# Mutations in a helical minibinder against an ABM domain protein

The target was a bacterial ABM domain-containing protein: MFARFTIVQMKMDKMDEAIKLYEDSVVPGAKSQKGFCGIYLFTDRKTGKGYSISLWDSEEDAVANEQSGYYKEQVGKFAEHFSAPPVQEGYEVSVKA

The starting design was a helical minibinder of 93 residues: ESPLEREIRRLEARLRELEEIEKEIPPDDPRARYEVRYQIYWLEYVIARLEAKSPDAGPEERREKLESAEDDFMAYKEEYRREEAEERRRRGQ

Modelled complex:
Amino acid sequence: MFARFTIVQMKMDKMDEAIKLYEDSVVPGAKSQKGFCGIYLFTDRKTGKGYSISLWDSEEDAVANEQSGYYKEQVGKFAEHFSAPPVQEGYEVSVKA
Amino acid sequence: ESPLEREIRRLEARLRELEEIEKEIPPDDPRARYEVRYQIYWLEYVIARLEAKSPDAGPEERREKLESAEDDFMAYKEEYRREEAEERRRRGQ
Repeated sequence: MFARFTIVQMKMDKMDEAIKLYEDSVVPGAKSQKGFCGIYLFTDRKTGKGYSISLWDSEEDAVANEQSGYYKEQVGKFAEHFSAPPVQEGYEVSVKA
Repeated sequence: ESPLEREIRRLEARLRELEEIEKEIPPDDPRARYEVRYQIYWLEYVIARLEAKSPDAGPEERREKLESAEDDFMAYKEEYRREEAEERRRRGQ
């Protein structure tokens, strides 16, 4: 199992809009992709910091999702909501409970 | 100045900061270079998207610029992923 982290700094006045867009667009798209295991959005409303964490059967499945036309479209939708460039990291899930 | 124009100007200022940071990265720190360049490509893509929304945009020229910036970002993102995966293998032996 593989975790994709997208670490973001949201504009404070656009957080609710970004969270709604994530729920309405990102979540359904990710759920339709091969190897999807789960997705979470964590936010700190005091700072605007957020973590988007998606879980996949394999790194290959996460990569295939990131190369999809759907993913490219999602990246574009969030361009105006961030106050800094996003940082992406990838990790093996060593323990799940 | 419109909110759109103000945001573009802000992002262009950040882009210039990253370009100066890139010049200071030592040749023996390729990881730091990849990280800064990833952010540079992302900002260029974001700026191109915002410019394409401008009422004053020449639609064909702006569309072509956006498409090029998107392709460059997606290509670099894949290269960055490959480099990160290769580095993990070297460390994990």

The site spanned a helical stretch of the target around Tyr71, Lys72, Gly76 and Glu80, a loop containing Phe82, Pro85 and Pro86, and the following strand. The binder met it with its second and third helices.

All structures and effects on binding described here were computed, not measured. Each design introduced mutations into the parent sequence, the best binder up to that point, and was compared with it.

## Glutamate in place of Tyr38, serine in place of Arg88

The binder's Tyr38 grazed target Pro86, and its Arg88 formed a salt bridge with target Glu59. Computationally, the double mutant bound much less favorably than the parent sequence. It had no reliable pose. Either placing a charge beside a nonpolar proline or removing the salt bridge could have been responsible.

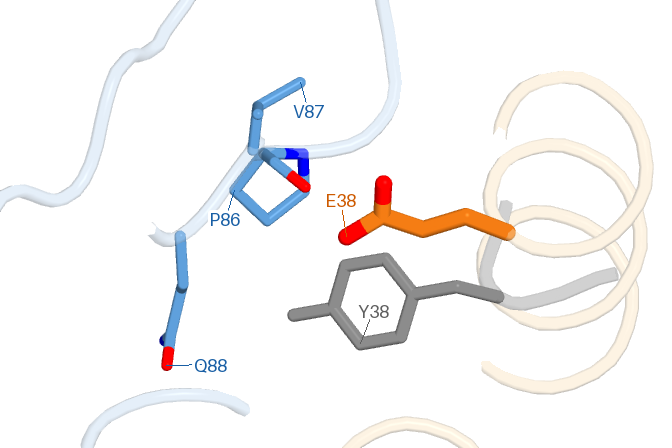
Glutamate (orange) in place of Tyr38 (gray), with target Pro86, Val87 and Gln88 (blue). These views use one predicted model apiece and draw its polar contacts as dashes; the text goes by what most predictions agree on, which may be fewer bonds.

## Phenylalanine in place of Val46, glutamine in place of Arg49

Binder Val46 lay in light contact with target Ala79, while Arg49 rested on target Gly76 and hydrogen-bonded to its backbone. The binder bearing both mutations underperformed the parent sequence in the prediction. Its placement was uncertain. The ring may have crowded the interface, or glutamine may have been a poor substitute for a long, positive side chain.

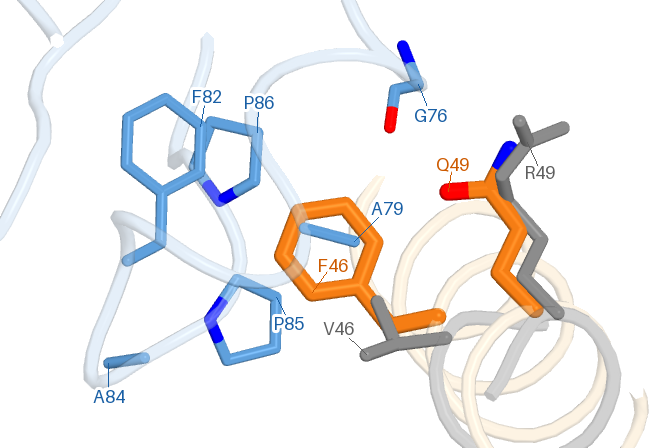
Phenylalanine in place of Val46 and glutamine in place of Arg49, with target Gly76, Ala79 and Phe82.

## Methionine in place of Tyr45

The binder's Tyr45 only brushed target Val75 and Gly76. Assessed against the target, the methionine variant showed a loss in predicted affinity. No dependable pose emerged, and such light contacts did little to explain the result.

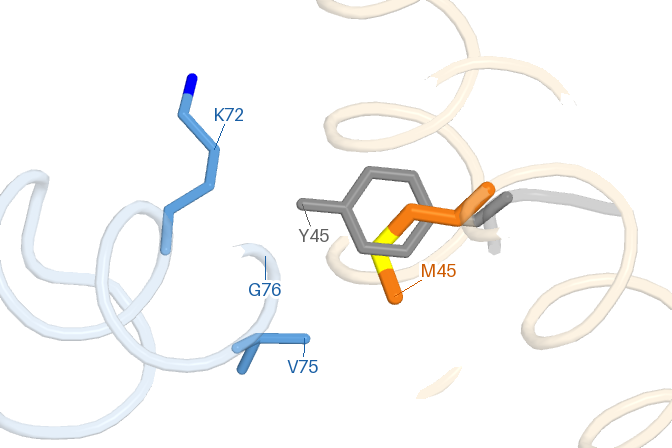
Methionine in place of Tyr45, with target Lys72, Val75 and Gly76.

## Tyrosine in place of Glu7, lysine in place of Gln39

Glu7, on the binder's first helix, lay just within reach of target Lys11, and Gln39 sat against target Pro85. Together, these mutations were predicted to hurt binding severely. The complex could not be modeled with confidence. Both made the binder more positive, which may have been unwelcome near the target's lysine, but their effects were not separated.

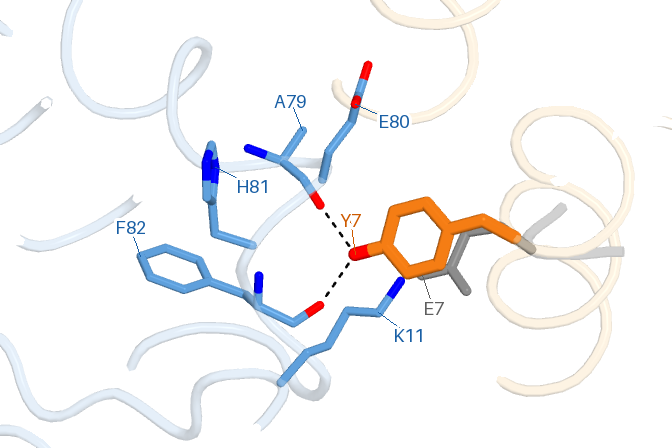
Tyrosine in place of Glu7, with target Lys11 and Ala79 through Phe82.

## Glutamate in place of Arg10, leucine in place of Arg81

Binder Arg10 had no lasting target contact, whereas Arg81 leaned on target Val63. The computational call for this pair was no appreciable difference. Glu10 also stayed free of the target, and Leu81 packed against target Gln88. Neither arginine seemed essential, and the parent sequence was kept.

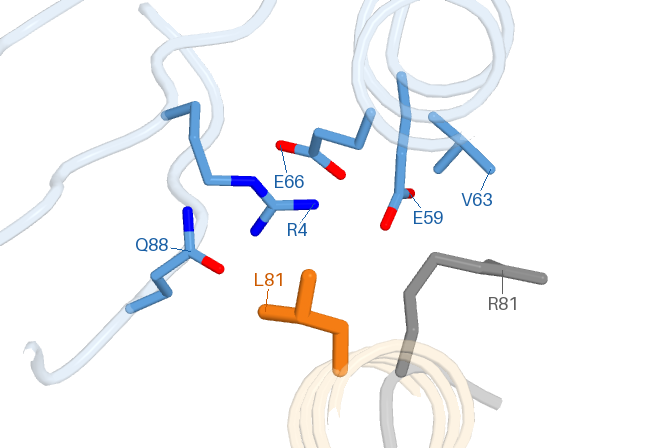
Leucine in place of Arg81, with target Arg4, Val63 and Gln88.

## Histidine in place of Lys53

The binder's Lys53 formed a salt bridge with target Glu80. As modeled, histidine appeared to impair binding greatly. The design lacked a trustworthy pose. Shorter than lysine and mostly uncharged at neutral pH, histidine probably could not sustain the ion pair.

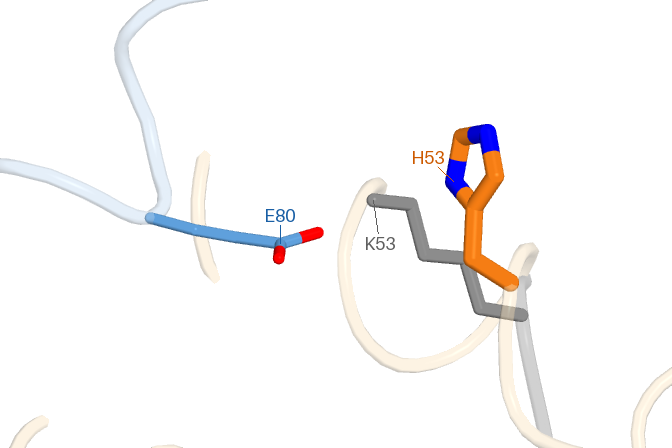
Histidine in place of Lys53 near target Glu80, with the variant laid onto the earlier design's pose.

## Phenylalanine in place of Met74

Met74, on the binder's third helix, nestled against target Tyr71 and Lys72. Computationally, the binder carrying phenylalanine bound far more favorably than the parent sequence. Phe74 kept both contacts and also reached target Val75. A flat, rigid ring probably covered this patch of aromatic and aliphatic carbon more fully than flexible methionine. This design became the parent sequence.

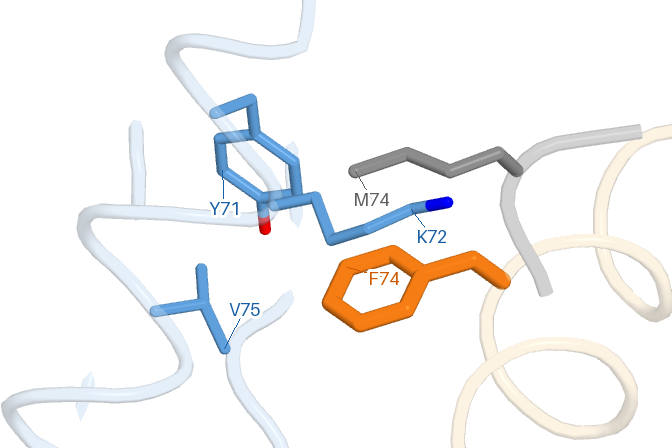
Phenylalanine in place of Met74, with target Tyr71, Lys72 and Val75.

## Aspartate in place of Glu7, alanine in place of Val46

In the new parent sequence, Glu7 formed a salt bridge with target Lys11, and Val46 still skimmed target Ala79. The binder bearing the two shorter residues fell far below the parent sequence in predicted binding. Both contacts survived, but the pose shifted. Binder Leu43 and Tyr45 gained packing, while Tyr38 lost its hold on target Pro85 and Pro86, and Trp42 left target Val75. Shortening either side chain may have unsettled the fit.

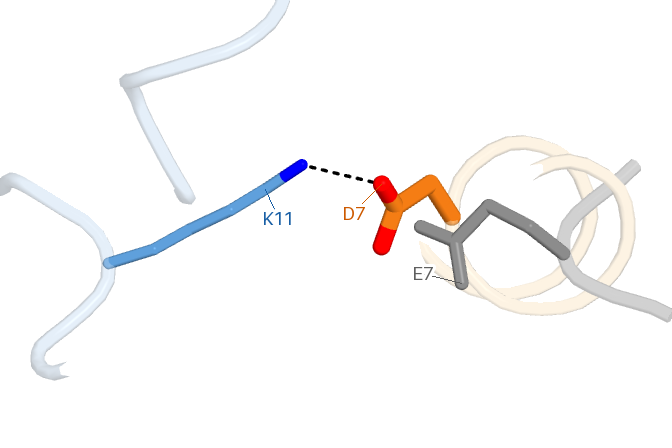
Aspartate in place of Glu7, with target Lys11.

## Aspartate in place of Glu7, tryptophan in place of Phe74

Binder Glu7 paired with target Lys11, and Phe74 covered target Tyr71, Lys72 and Val75. This variant registered a large loss in computed affinity. Asp7 made no stable contact, and although Trp74 touched the same residues as phenylalanine, binder Glu70 came away from target Lys72. The larger ring may have fitted poorly, but aspartate, shared with the preceding design, was also a suspect.

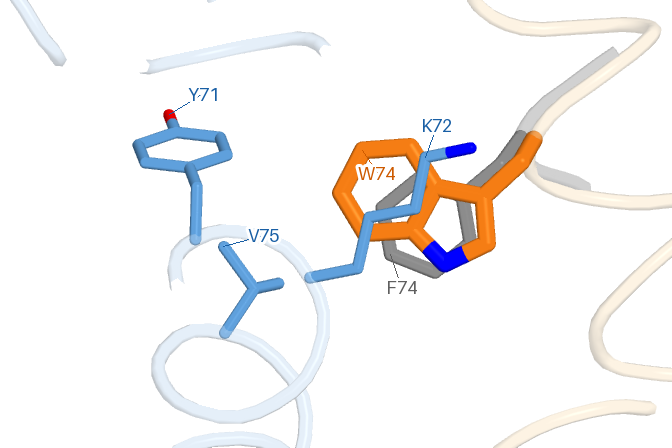
Tryptophan in place of Phe74, with target Tyr71, Lys72 and Val75.

## Leucine in place of Tyr38, leucine in place of Glu70

The binder's Tyr38 lay on target Pro85 and hydrogen-bonded to the backbone of Pro86, while its Glu70 rested against target Lys72. The two leucines were predicted to hurt binding. Leu38 kept the Pro85 contact without the hydrogen bond, and Leu70 touched target Lys72 and Gly76. Binder Tyr45 moved onto target Gly76 as Arg49 lost its packing there. Removing an acid beside the target's lysine was one plausible cost, though this design did not isolate it.

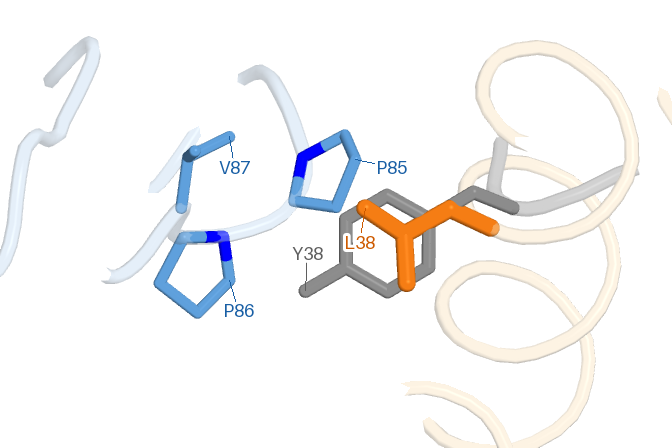
Leucine in place of Tyr38, with target Pro85, Pro86 and Val87.

## Arginine in place of Lys53

Binder Lys53 remained paired with target Glu80. For arginine, the computed verdict was weaker binding. Arg53 preserved the salt bridge and added packing against Glu80, but binder Glu70 lost touch with target Lys72. Taken with the histidine result, this suggested that the position needed lysine's slender shape as well as its charge.

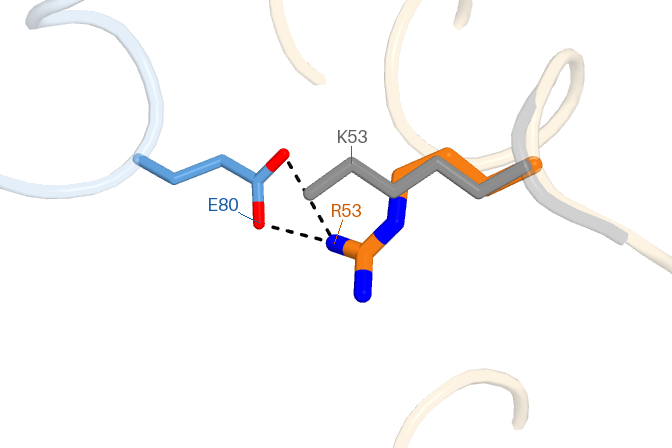
Arginine in place of Lys53, with target Glu80.

## Tyrosine in place of Glu35, leucine in place of Tyr38

Binder Glu35 had no persistent target contact, and Tyr38 engaged target Pro85 and the Pro86 backbone. In the model, the pair of mutations appeared to enhance binding. Tyr35 lightly touched target Ala84, Pro85 and Val87, and Leu38 stayed on Pro85. Binder Phe73 and Lys77 gained packing on target Pro86 and Gln88, respectively, although Trp42 left target Val75 and Glu70 left target Lys72.

A broader nonpolar surface probably suited the proline-rich loop. Leu38 had now fared differently with different partners, so neither mutation could be credited alone. Both were carried forward.

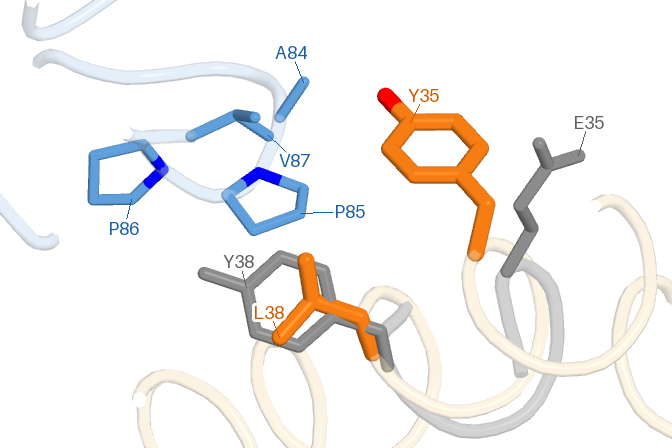
Leucine in place of Tyr38 and tyrosine in place of Glu35, with target Ala84 through Val87.

## Valine in place of Arg88

The binder's Arg88 now hydrogen-bonded to the backbone of target Gly90 and lay against target Tyr91. Computationally, the valine variant bound less favorably than the parent sequence. Val88 made no lasting contact. A short, nonpolar side chain presumably could neither reach the target strand nor offer it a polar partner.

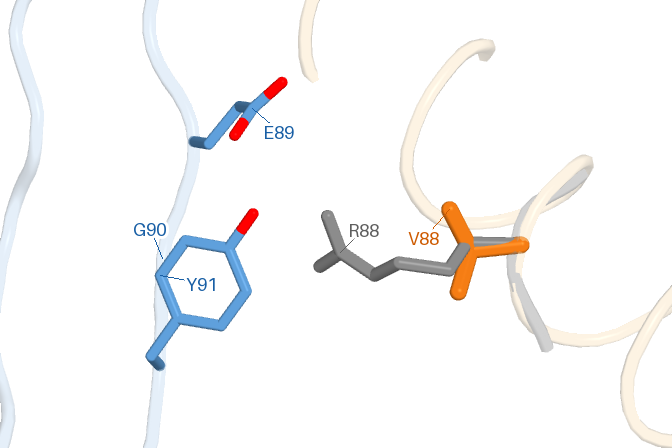
Valine in place of Arg88, with target Glu89, Gly90 and Tyr91.

## Threonine in place of Trp42, lysine in place of Glu84

Binder Trp42 spread across target Ala79, Phe82, Ala84, Pro85 and Pro86, while binder Glu84 sat near the like charge of target Glu89. The binder bearing both mutations performed far worse than the parent sequence in the prediction. It adopted a different pose, with Thr42 touching target Val75 and hydrogen-bonding to Gln88, and Lys84 pairing with target Glu59. Loss of the broad indole anchor was the likelier cause, though the charge reversal may have contributed.

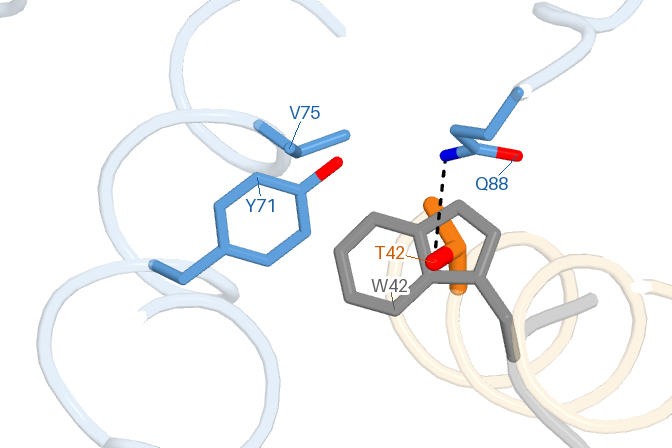
Threonine in place of Trp42, with target Tyr71, Val75 and Gln88 and the old binder laid onto the new pose.

## Histidine in place of Lys77

The binder's Lys77 packed against target Pro86 and Gln88 and hydrogen-bonded to the latter. The histidine variant showed a gain in predicted affinity. His77 kept that packing, added target Tyr71, and hydrogen-bonded to both Tyr71 and the Pro86 backbone. Its compact ring, able to donate and accept hydrogen bonds, seemed well suited to linking the target's helix and loop.

Binder Trp42 regained target Val75, and Glu70 and Asp71 engaged target Lys72, while Arg88 left target Gly90 and Tyr91. This design became the parent sequence.

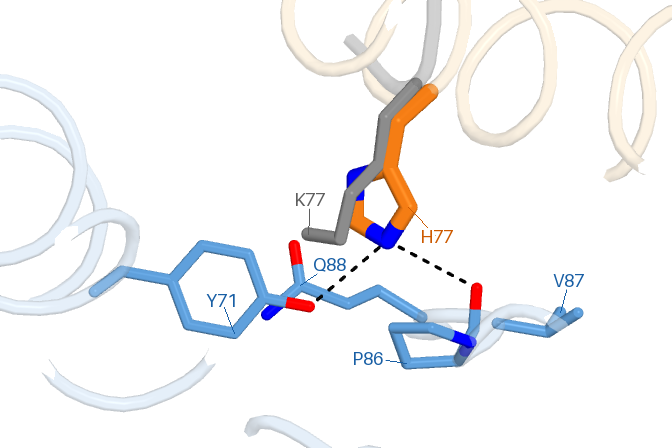
Histidine in place of Lys77, with target Tyr71, Pro86 and Gln88.

## Lysine in place of Arg49

Binder Arg49 lay over target Gly76 and hydrogen-bonded to its backbone. Lysine was predicted to leave binding about the same. Lys49 lacked the hydrogen bond but packed against target Gly76 and Ala79, suggesting that either long, basic side chain could serve. The parent sequence kept its arginine.

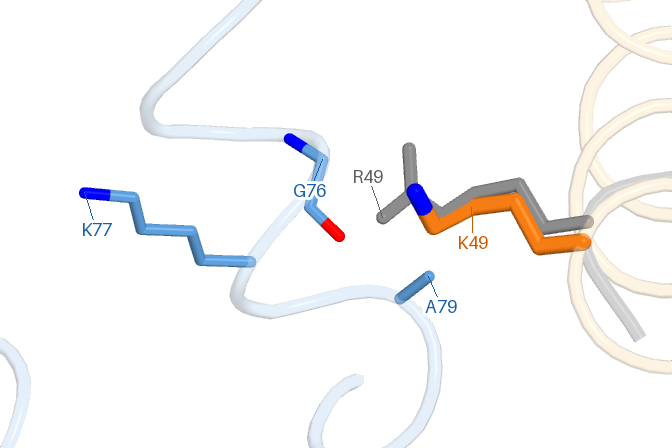
Lysine in place of Arg49, with target Gly76, Lys77 and Ala79.

## Isoleucine in place of Glu70

The binder's Glu70 rested against target Lys72. The computational call for isoleucine was much weaker binding. No convincing pose was found. Like the earlier leucine, isoleucine removed a negative charge near the target's lysine, and its β-branched shape may also have suited the helix poorly.

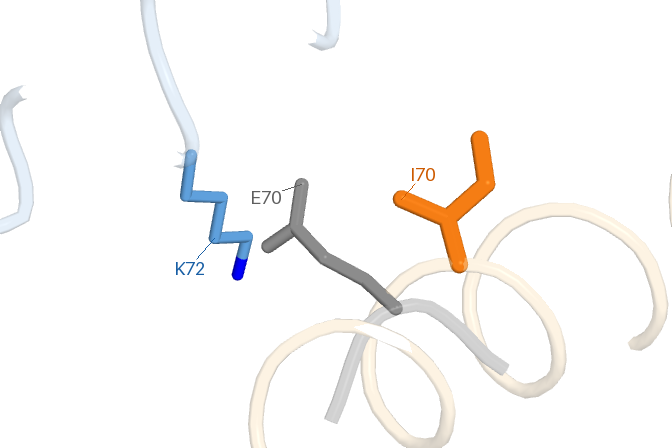
Isoleucine in place of Glu70, with target Lys72.

## The final design

The best design carried tyrosine in place of Glu35, leucine in place of Tyr38, phenylalanine in place of Met74 and histidine in place of Lys77. It had a confidently modeled interface and was predicted to bind far better than the starting design.

Its sequence was: ESPLEREIRRLEARLRELEEIEKEIPPDDPRARYYVRLQIYWLEYVIARLEAKSPDAGPEERREKLESAEDDFFAYHEEYRREEAEERRRRGQ

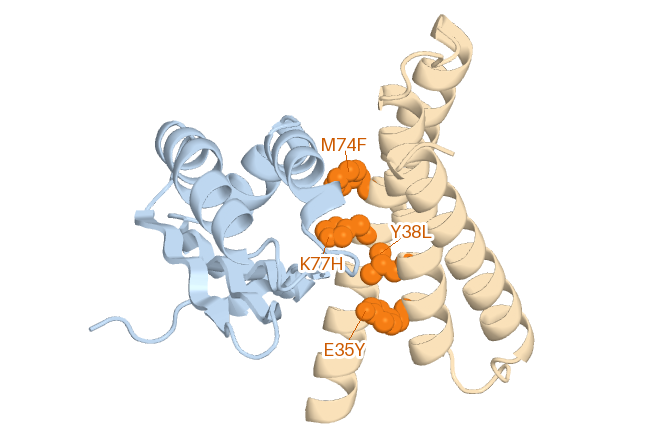
The final complex, with the target in pale blue, the binder in pale orange and the side chains that differ from the start as orange spheres.

## What the target wants from a binder

The predictions favored a nonpolar core built on rings. Binder Trp42 covered the target from Val75 to Pro86, with Leu38, Gln39 and Phe73 around the prolines and Tyr35 accepted together with Leu38. The clearest single gains came from phenylalanine at binder position 74, against target Tyr71, Lys72 and Val75, and histidine at 77, between target Tyr71 and the Pro86 backbone.

Around this core, the predictions favored lysine at binder position 53 for target Glu80, glutamate at 70 near target Lys72, and tyrosine over methionine at 45. Arginine or lysine served at 49. Arginine was preferred at 88, where it finally paired with target Glu89, while positions 10 and 81 appeared tolerant.

The mutations to avoid on their own were histidine or arginine at 53, isoleucine at 70, methionine at 45 and valine at 88. Replacing Glu7, Trp42 or Val46, or enlarging Phe74 to tryptophan, was disfavored too, although each was examined only alongside another mutation.